Researcher: The target is an integrase DNA-binding domain-containing protein from an unclassified Magnetospirillum.

Target sequence: MAKKSAHGEAFLTYFHAKRGVLMSCHEDGVTLYRTPFSNGWKLFARKKADWTIEDWKAAKRRSAEQQPWWAREIRTLPSRATLQRWLEDSMCEATCGADVEHDGYGPGGSPSWLLALHLI

Starting antibody Fv, numbered sequentially along each chain: VH: EVQLQQSGTVLARPGASVKMSCKASGYGSTLGLIHWVKQRPGQGLEWIGTINPEVEYISYNQKFKGKAKLTAVTSASTAYMEVSSLTNEDSAVYYCTRREHGRYGRKSYWGQGTSVTVSS VL: DVLMTQTPLSLPVSLGDQASISCRSSQSLVGPFGNNYLEWYLQKPGQSPKLLIYKGSNRASGVPDRFSGSGSGTDFTLKISRVEAEDLGVYYCFQYLKGYTFGGGTKLEIK

Predicted structure:
Amino acid sequence: MAKKSAHGEAFLTYFHAKRGVLMSCHEDGVTLYRTPFSNGWKLFARKKADWTIEDWKAAKRRSAEQQPWWAREIRTLPSRATLQRWLEDSMCEATCGADVEHDGYGPGGSPSWLLALHLI
Amino acid sequence: EVQLQQSGTVLARPGASVKMSCKASGYGSTLGLIHWVKQRPGQGLEWIGTINPEVEYISYNQKFKGKAKLTAVTSASTAYMEVSSLTNEDSAVYYCTRREHGRYGRKSYWGQGTSVTVSS
Amino acid sequence: DVLMTQTPLSLPVSLGDQASISCRSSQSLVGPFGNNYLEWYLQKPGQSPKLLIYKGSNRASGVPDRFSGSGSGTDFTLKISRVEAEDLGVYYCFQYLKGYTFGGGTKLEIK
């Protein structure tokens, strides 16, 4: 149910690599996040009152641009069920879609989803 | 460089509970995936479980379910483990540890350990 | 459950000797792309464990080249070509292919 929230459509969606979560930034100054194990979107932060909305949006776009190259294309997360199967198996997918071992990397250097989500 | 700082020595009575902490520093605001390990005096290492609060993931060694409870406070970069219904068998040093899975190398970070002594 | 058996339990040596430590798993630790899900750790007296070898044979950063790991599948060996005083302690193998299991440890000590 990505992107359909009480805050309308996001102006920016990006994967925060250090945290391992998907971020959704909205025109009303709200940032939401989700994980494969969360039940939908949760509040991450609100714009501080002393920021203009335009400066705040620019700062959020800079945050997305600072992510590792492999994270910039991520807009969706694997399901909880998919991750549980991968954790029980000896292989999974990299963020690029290639089959890899749990701590492996795809042909272009994209990490396994287990590495990207900090599950190993 | 990440450092894991653990809480101090605990002397406890049988039947009590102990809650110990593991604080990450030098690693921004994220804990990542923290593992807990038990070592009884003069004995080997035993894996207890793991937690990553950012992605809301916890996994236990079946042997320790109901005995150990893992929690964390993400804003404080601190993981906790509570060991309940203490017996002499719970007297041990408990370590927290984190692993980094780099494309060209692996790093392992360990806390200094928390010594728990359960006196009969 | 994957069981990890280390031999010997104690290995007395003189400084400068070669040392060899064995680890056997109850199941193959080879992943589908050929990597071994096996690490070696050293715990010096009074200290936390430190990583020596990952994926069966790769030295971790800062680990001297006198340490080498070998083996595949169910049988793994850690060798120290010339034992130094700072190498004394307890060595553990560790598997992470299915769950997480440490071996029972091998104490390297002065003869």

Modeller: All structures and binding effects here are model predictions, and experiments might show something different.

Researcher: What does light P32I do in CDR-L1?

Modeller: The modelled interface improves. Proline rests against target S90, M91 and E101. Isoleucine keeps the M91 contact and forms a backbone hydrogen bond to S90, perhaps helped by the backbone NH that proline lacks. Although heavy H101 and light Y96 each lose a hydrogen bond, this mutant becomes the parent.

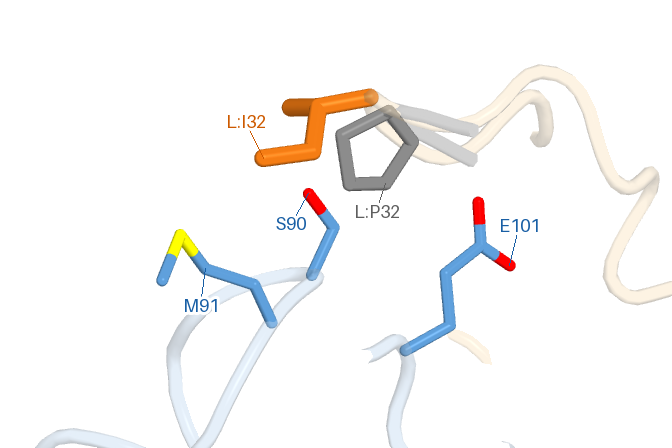
Light P32I beside target S90, M91 and E101, with the old side chain gray, the new one orange and target residues blue. These views use one predicted model apiece and draw its polar contacts as dashes; the text follows the consensus of the predictions, so the two can differ.

Researcher: And heavy S29G, in CDR-H1?

Modeller: It ranks lower. Serine only grazes target K18, and glycine makes no lasting contact. So small a loss explains little, though glycine may also loosen the loop.

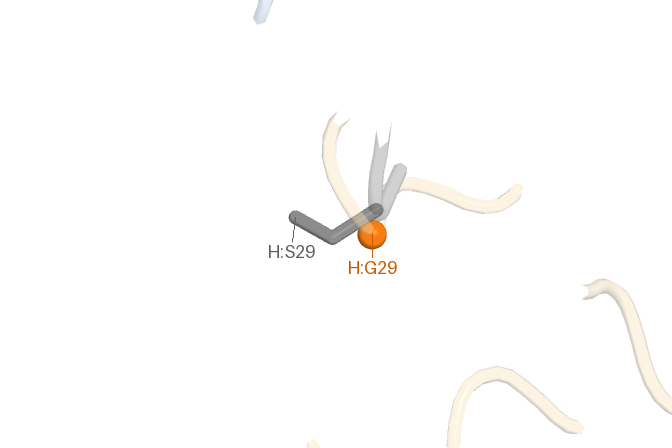
Heavy S29G, with no target residue near enough to draw.

Researcher: How does heavy R103G fare in CDR-H3?

Modeller: It is predicted to bind far worse. The parent's arginine lies against target Y105, and with glycine the antibody has no reliable placement. Arginine's long chain and flat, charged tip suit an aromatic ring, and glycine offers neither.

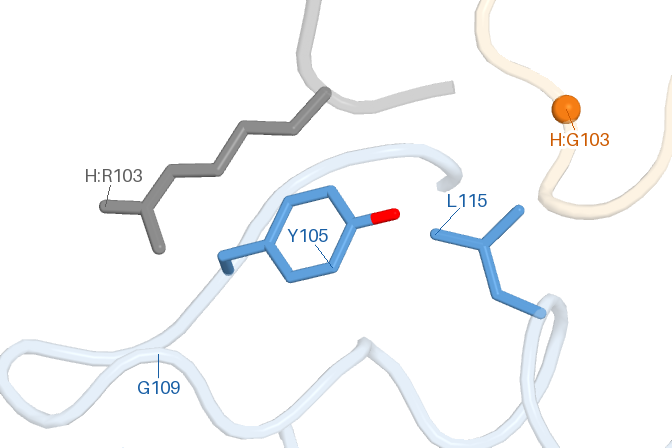
Heavy R103G laid onto the parent's pose, with target Y105, G109 and L115.

Researcher: What about heavy E54Y, in CDR-H2?

Modeller: The modelled interface deteriorates sharply. Glutamate sits against target R19 and forms a salt bridge with it. Tyrosine cannot supply that negative charge, which may be why the binding pose becomes uncertain.

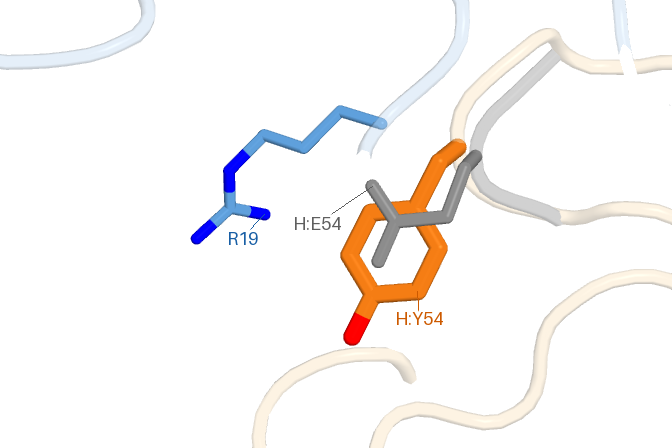
Heavy E54Y beside target R19.

Researcher: And heavy E54D?

Modeller: That is also computed to be strongly unfavorable, with no dependable pose. Aspartate keeps the charge but is one methylene shorter, so pairing with target R19 probably takes glutamate's reach as well.

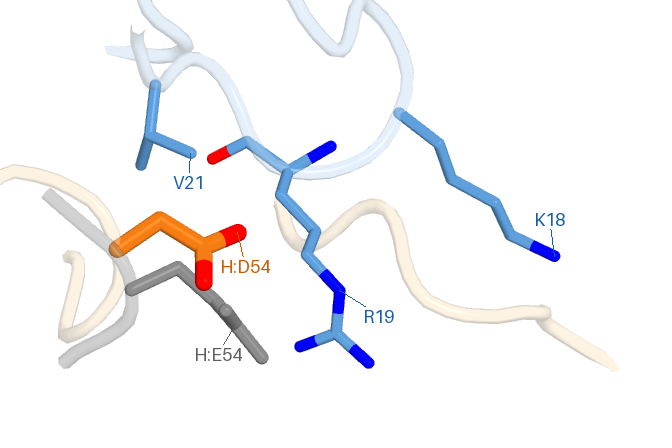
Heavy E54D laid onto the parent's pose, with target K18, R19 and V21.

Researcher: What happens with light F33N, in CDR-L1?

Modeller: It ranks far lower. Phenylalanine covers target D99, V100 and E101, while its backbone hydrogen-bonds to E101. With asparagine, no convincing complex emerges. Its side chain may be too short to span this stretch.

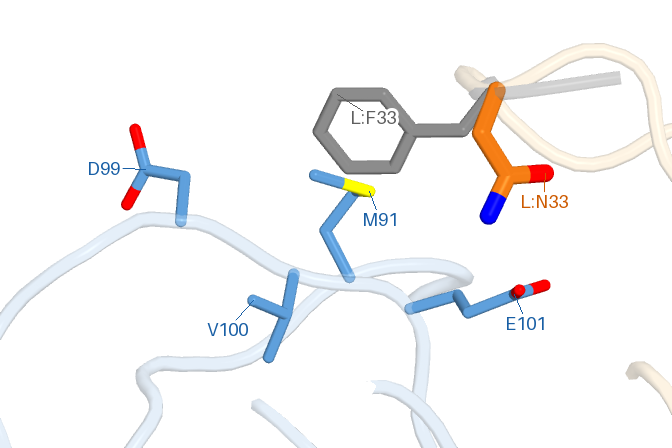
Light F33N with target M91, D99, V100 and E101.

Researcher: How about heavy L33R/Y57R/R103L, across all three heavy CDRs?

Modeller: This mutant is predicted to bind much worse, and its pose is unresolved. In the parent, heavy L33 touches target L119 and I120, and heavy Y57 meets target F37, L87 and L119. Arginines would bring charge onto these hydrophobic surfaces, while leucine replaces the arginine against target Y105. Any of the three could contribute.

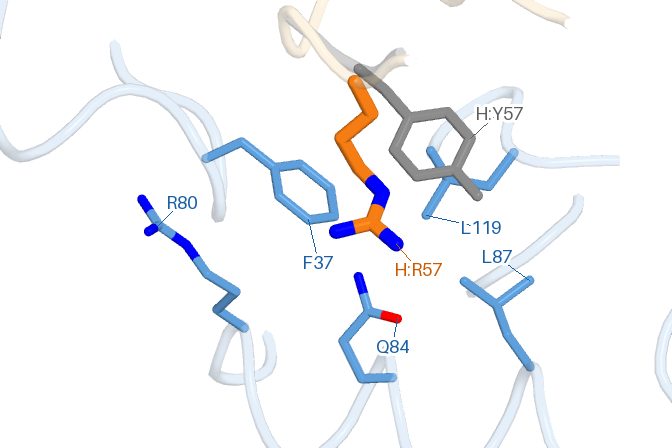
Heavy Y57R from the triple mutant, laid onto the parent's pose, with target F37, R80, Q84, L87 and L119.

Researcher: What does light Y37H do in CDR-L1?

Modeller: The substitution is computed to be unfavorable. Tyrosine hydrogen-bonds to target E101 and the backbone of H102, whereas the shorter histidine merely rests against E101. Light I32 and Y96 gain hydrogen bonds, but light K55 loses its salt bridge to target D103, so the cost may extend beyond the substituted position.

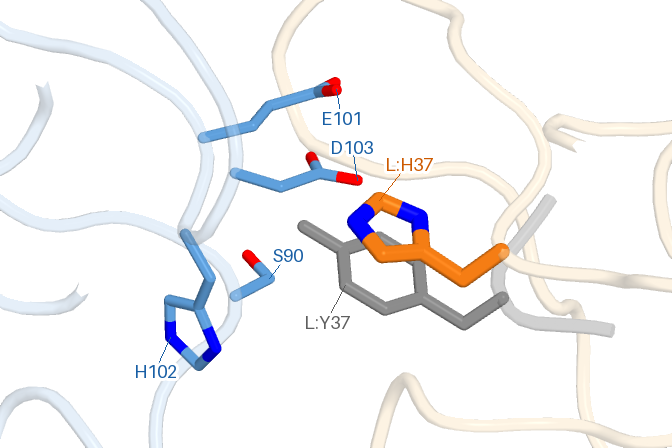
Light Y37H with target S90, E101, H102 and D103.

Researcher: And heavy R103T?

Modeller: It ranks much lower, with no trustworthy pose. Threonine is short and branched, so it probably cannot lie along target Y105 as arginine does.

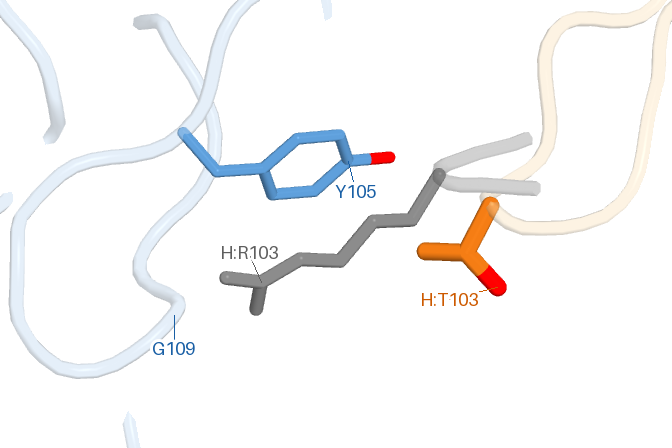
Heavy R103T with target Y105 and G109.

Researcher: What comes of heavy Y57N/R106H together with light Y37V?

Modeller: The modelled interface deteriorates severely, leaving the antibody's position unclear. The mutant removes heavy Y57's ring from the hydrophobic patch, the CDR-H3 arginine that pairs with target D103, and light Y37's hydrogen-bonding hydroxyl. Their separate effects are unknown.

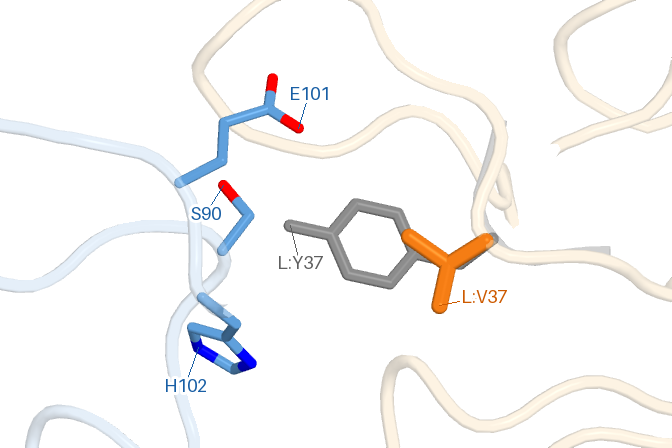
Light Y37V from the triple mutant, laid onto the parent's pose, with target S90, E101 and H102.

Researcher: How does light F33Q fare?

Modeller: It is predicted to bind far better and becomes the parent. Glutamine retains phenylalanine's contacts with target V100 and E101, including the backbone hydrogen bond, and adds hydrogen bonds to the backbone of E101 and Y105. It lets go of target D99, which light I32 now touches. Asparagine has the same amide, so glutamine's extra length probably lets it both cover the surface and reach those backbone groups.

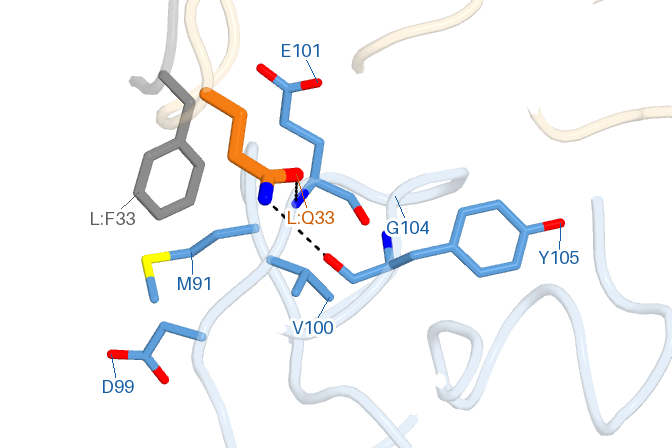
Light F33Q with target M91, D99, V100, E101, G104 and Y105.

Researcher: What about heavy S29D/Y57F/G105T?

Modeller: The combination is computed to be favorable and is carried forward. Heavy D29 forms a salt bridge to target R19, where serine had no stable contact. Heavy F57 meets target F37, L87 and L119 just as tyrosine did, suggesting the hydroxyl is dispensable. Heavy position 105, in CDR-H3, makes no lasting contact before or after. Light K55 loses its salt bridge to target D103. The new charge pair is a plausible source of the gain, but no mutant isolates it.

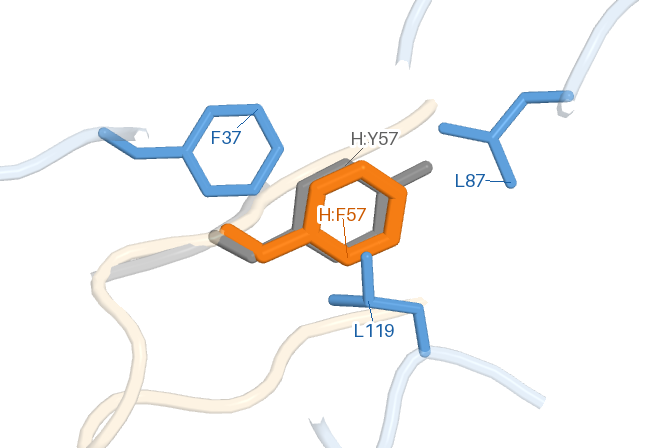
Heavy Y57F from the triple mutant, with target F37, L87 and L119.

Researcher: And heavy G28S, in CDR-H1?

Modeller: It ranks about level, so the parent stays. Glycine only brushes target K18, and serine finds no lasting partner, as might be expected at the interface's edge.

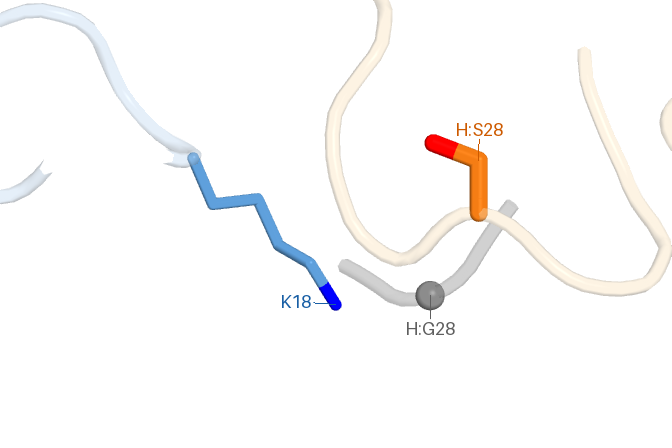
Heavy G28S near target K18.

Researcher: What does light N35D do in CDR-L1?

Modeller: Predicted binding is essentially unchanged, and the parent is kept. Asparagine hydrogen-bonds to target E101 through both side chain and backbone. Aspartate keeps only the backbone bond and places a negative charge near the glutamate. The contacts do not explain why this costs so little.

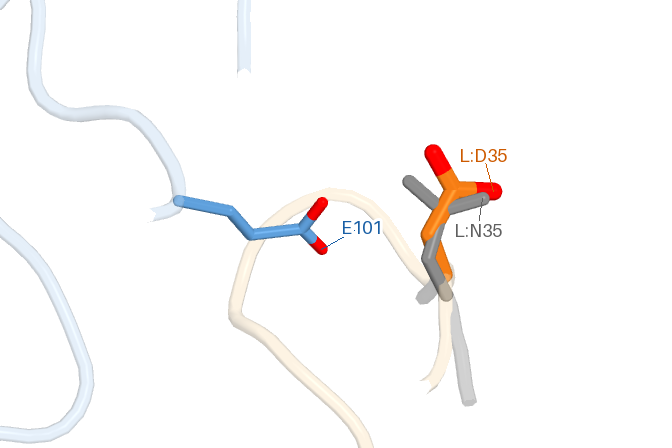
Light N35D beside target E101.

Researcher: How about light Y37N?

Modeller: It is computed to be roughly neutral and is not adopted. In this parent, tyrosine hydrogen-bonds to target E101 and D103, while asparagine hardly reaches either. Heavy H101 gains a backbone hydrogen bond to target Y105, which may compensate. Histidine was tried in an earlier parent, so the two substitutions are not directly comparable.

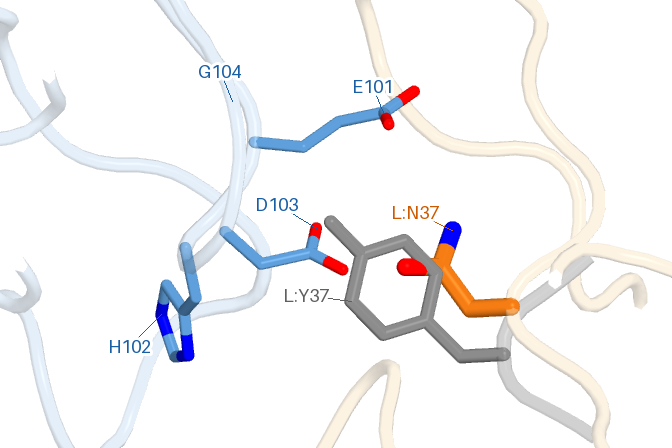
Light Y37N with target E101, H102, D103 and G104.

Researcher: And heavy E54W with light N35K/Y96H?

Modeller: That mutant ranks far lower. Tryptophan lies against target R19 and F44 but gives up the salt bridge. Lysine, despite its complementary charge, loses asparagine's hydrogen bonds and scarcely meets target E101. In CDR-L3, histidine loses tyrosine's hydrogen bond to target D103 and its contact with I120. The result fits the other heavy E54 substitutions, but cannot be assigned to one change.

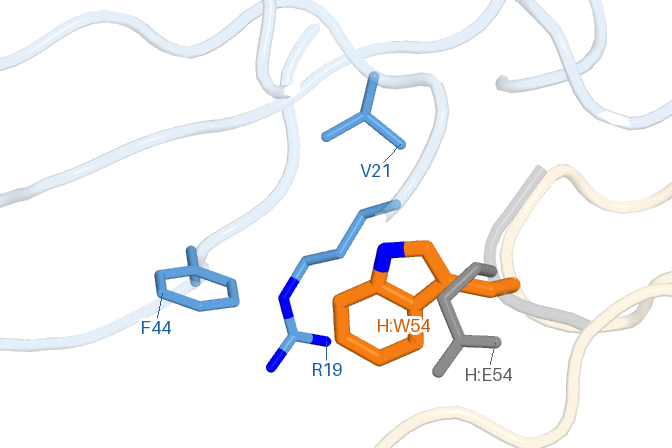
Heavy E54W from the triple mutant, with target R19, V21 and F44.

Researcher: Which design is best overall?

Modeller: The one carrying heavy S29D/Y57F/G105T and light P32I/F33Q. It is predicted to bind far better than the start, with a confidently modelled interface.

Its sequences: VH: EVQLQQSGTVLARPGASVKMSCKASGYGDTLGLIHWVKQRPGQGLEWIGTINPEVEFISYNQKFKGKAKLTAVTSASTAYMEVSSLTNEDSAVYYCTRREHGRYTRKSYWGQGTSVTVSS VL: DVLMTQTPLSLPVSLGDQASISCRSSQSLVGIQGNNYLEWYLQKPGQSPKLLIYKGSNRASGVPDRFSGSGSGTDFTLKISRVEAEDLGVYYCFQYLKGYTFGGGTKLEIK

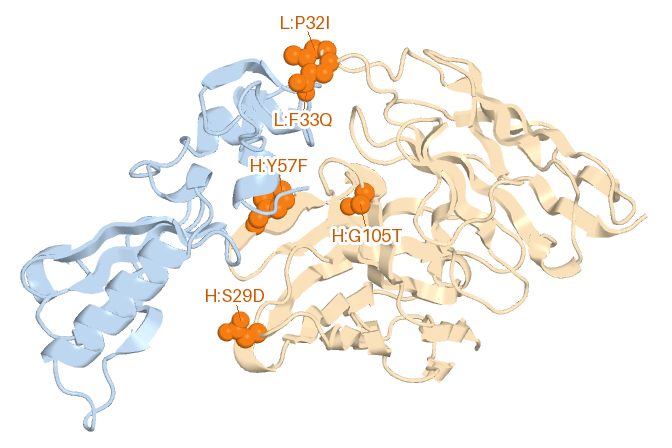
The final complex, with the target pale blue, the binder pale orange and side chains that differ from the start as orange spheres.

Researcher: What does this target want from a binder?

Modeller: The predictions favor hydrogen bonds along the target stretch from V100 to Y105, especially from glutamine at light 33, with isoleucine beside it at light 32. They favor arginine at heavy 103 against target Y105, and glutamate at heavy 54 for target R19, possibly helped by aspartate at heavy 29.

The best design also keeps leucine at heavy 33 and an aromatic ring at heavy 57 against the hydrophobic surface of target F37, L87, L119 and I120. Heavy E56 pairs with target K42, and heavy R106 with target D103. None of these binder positions was tested alone.

Heavy 28 tolerates serine, light 35 aspartate and light 37 asparagine, without predicted gain. The predictions argue against shortening heavy R103, making heavy E54 shorter or aromatic, and placing asparagine at light 33. In the parent where they were tried, they also disfavor glycine at heavy 29 and histidine at light 37. Matching a charge or functional group appears insufficient here unless the side chain also has the length to reach its partner.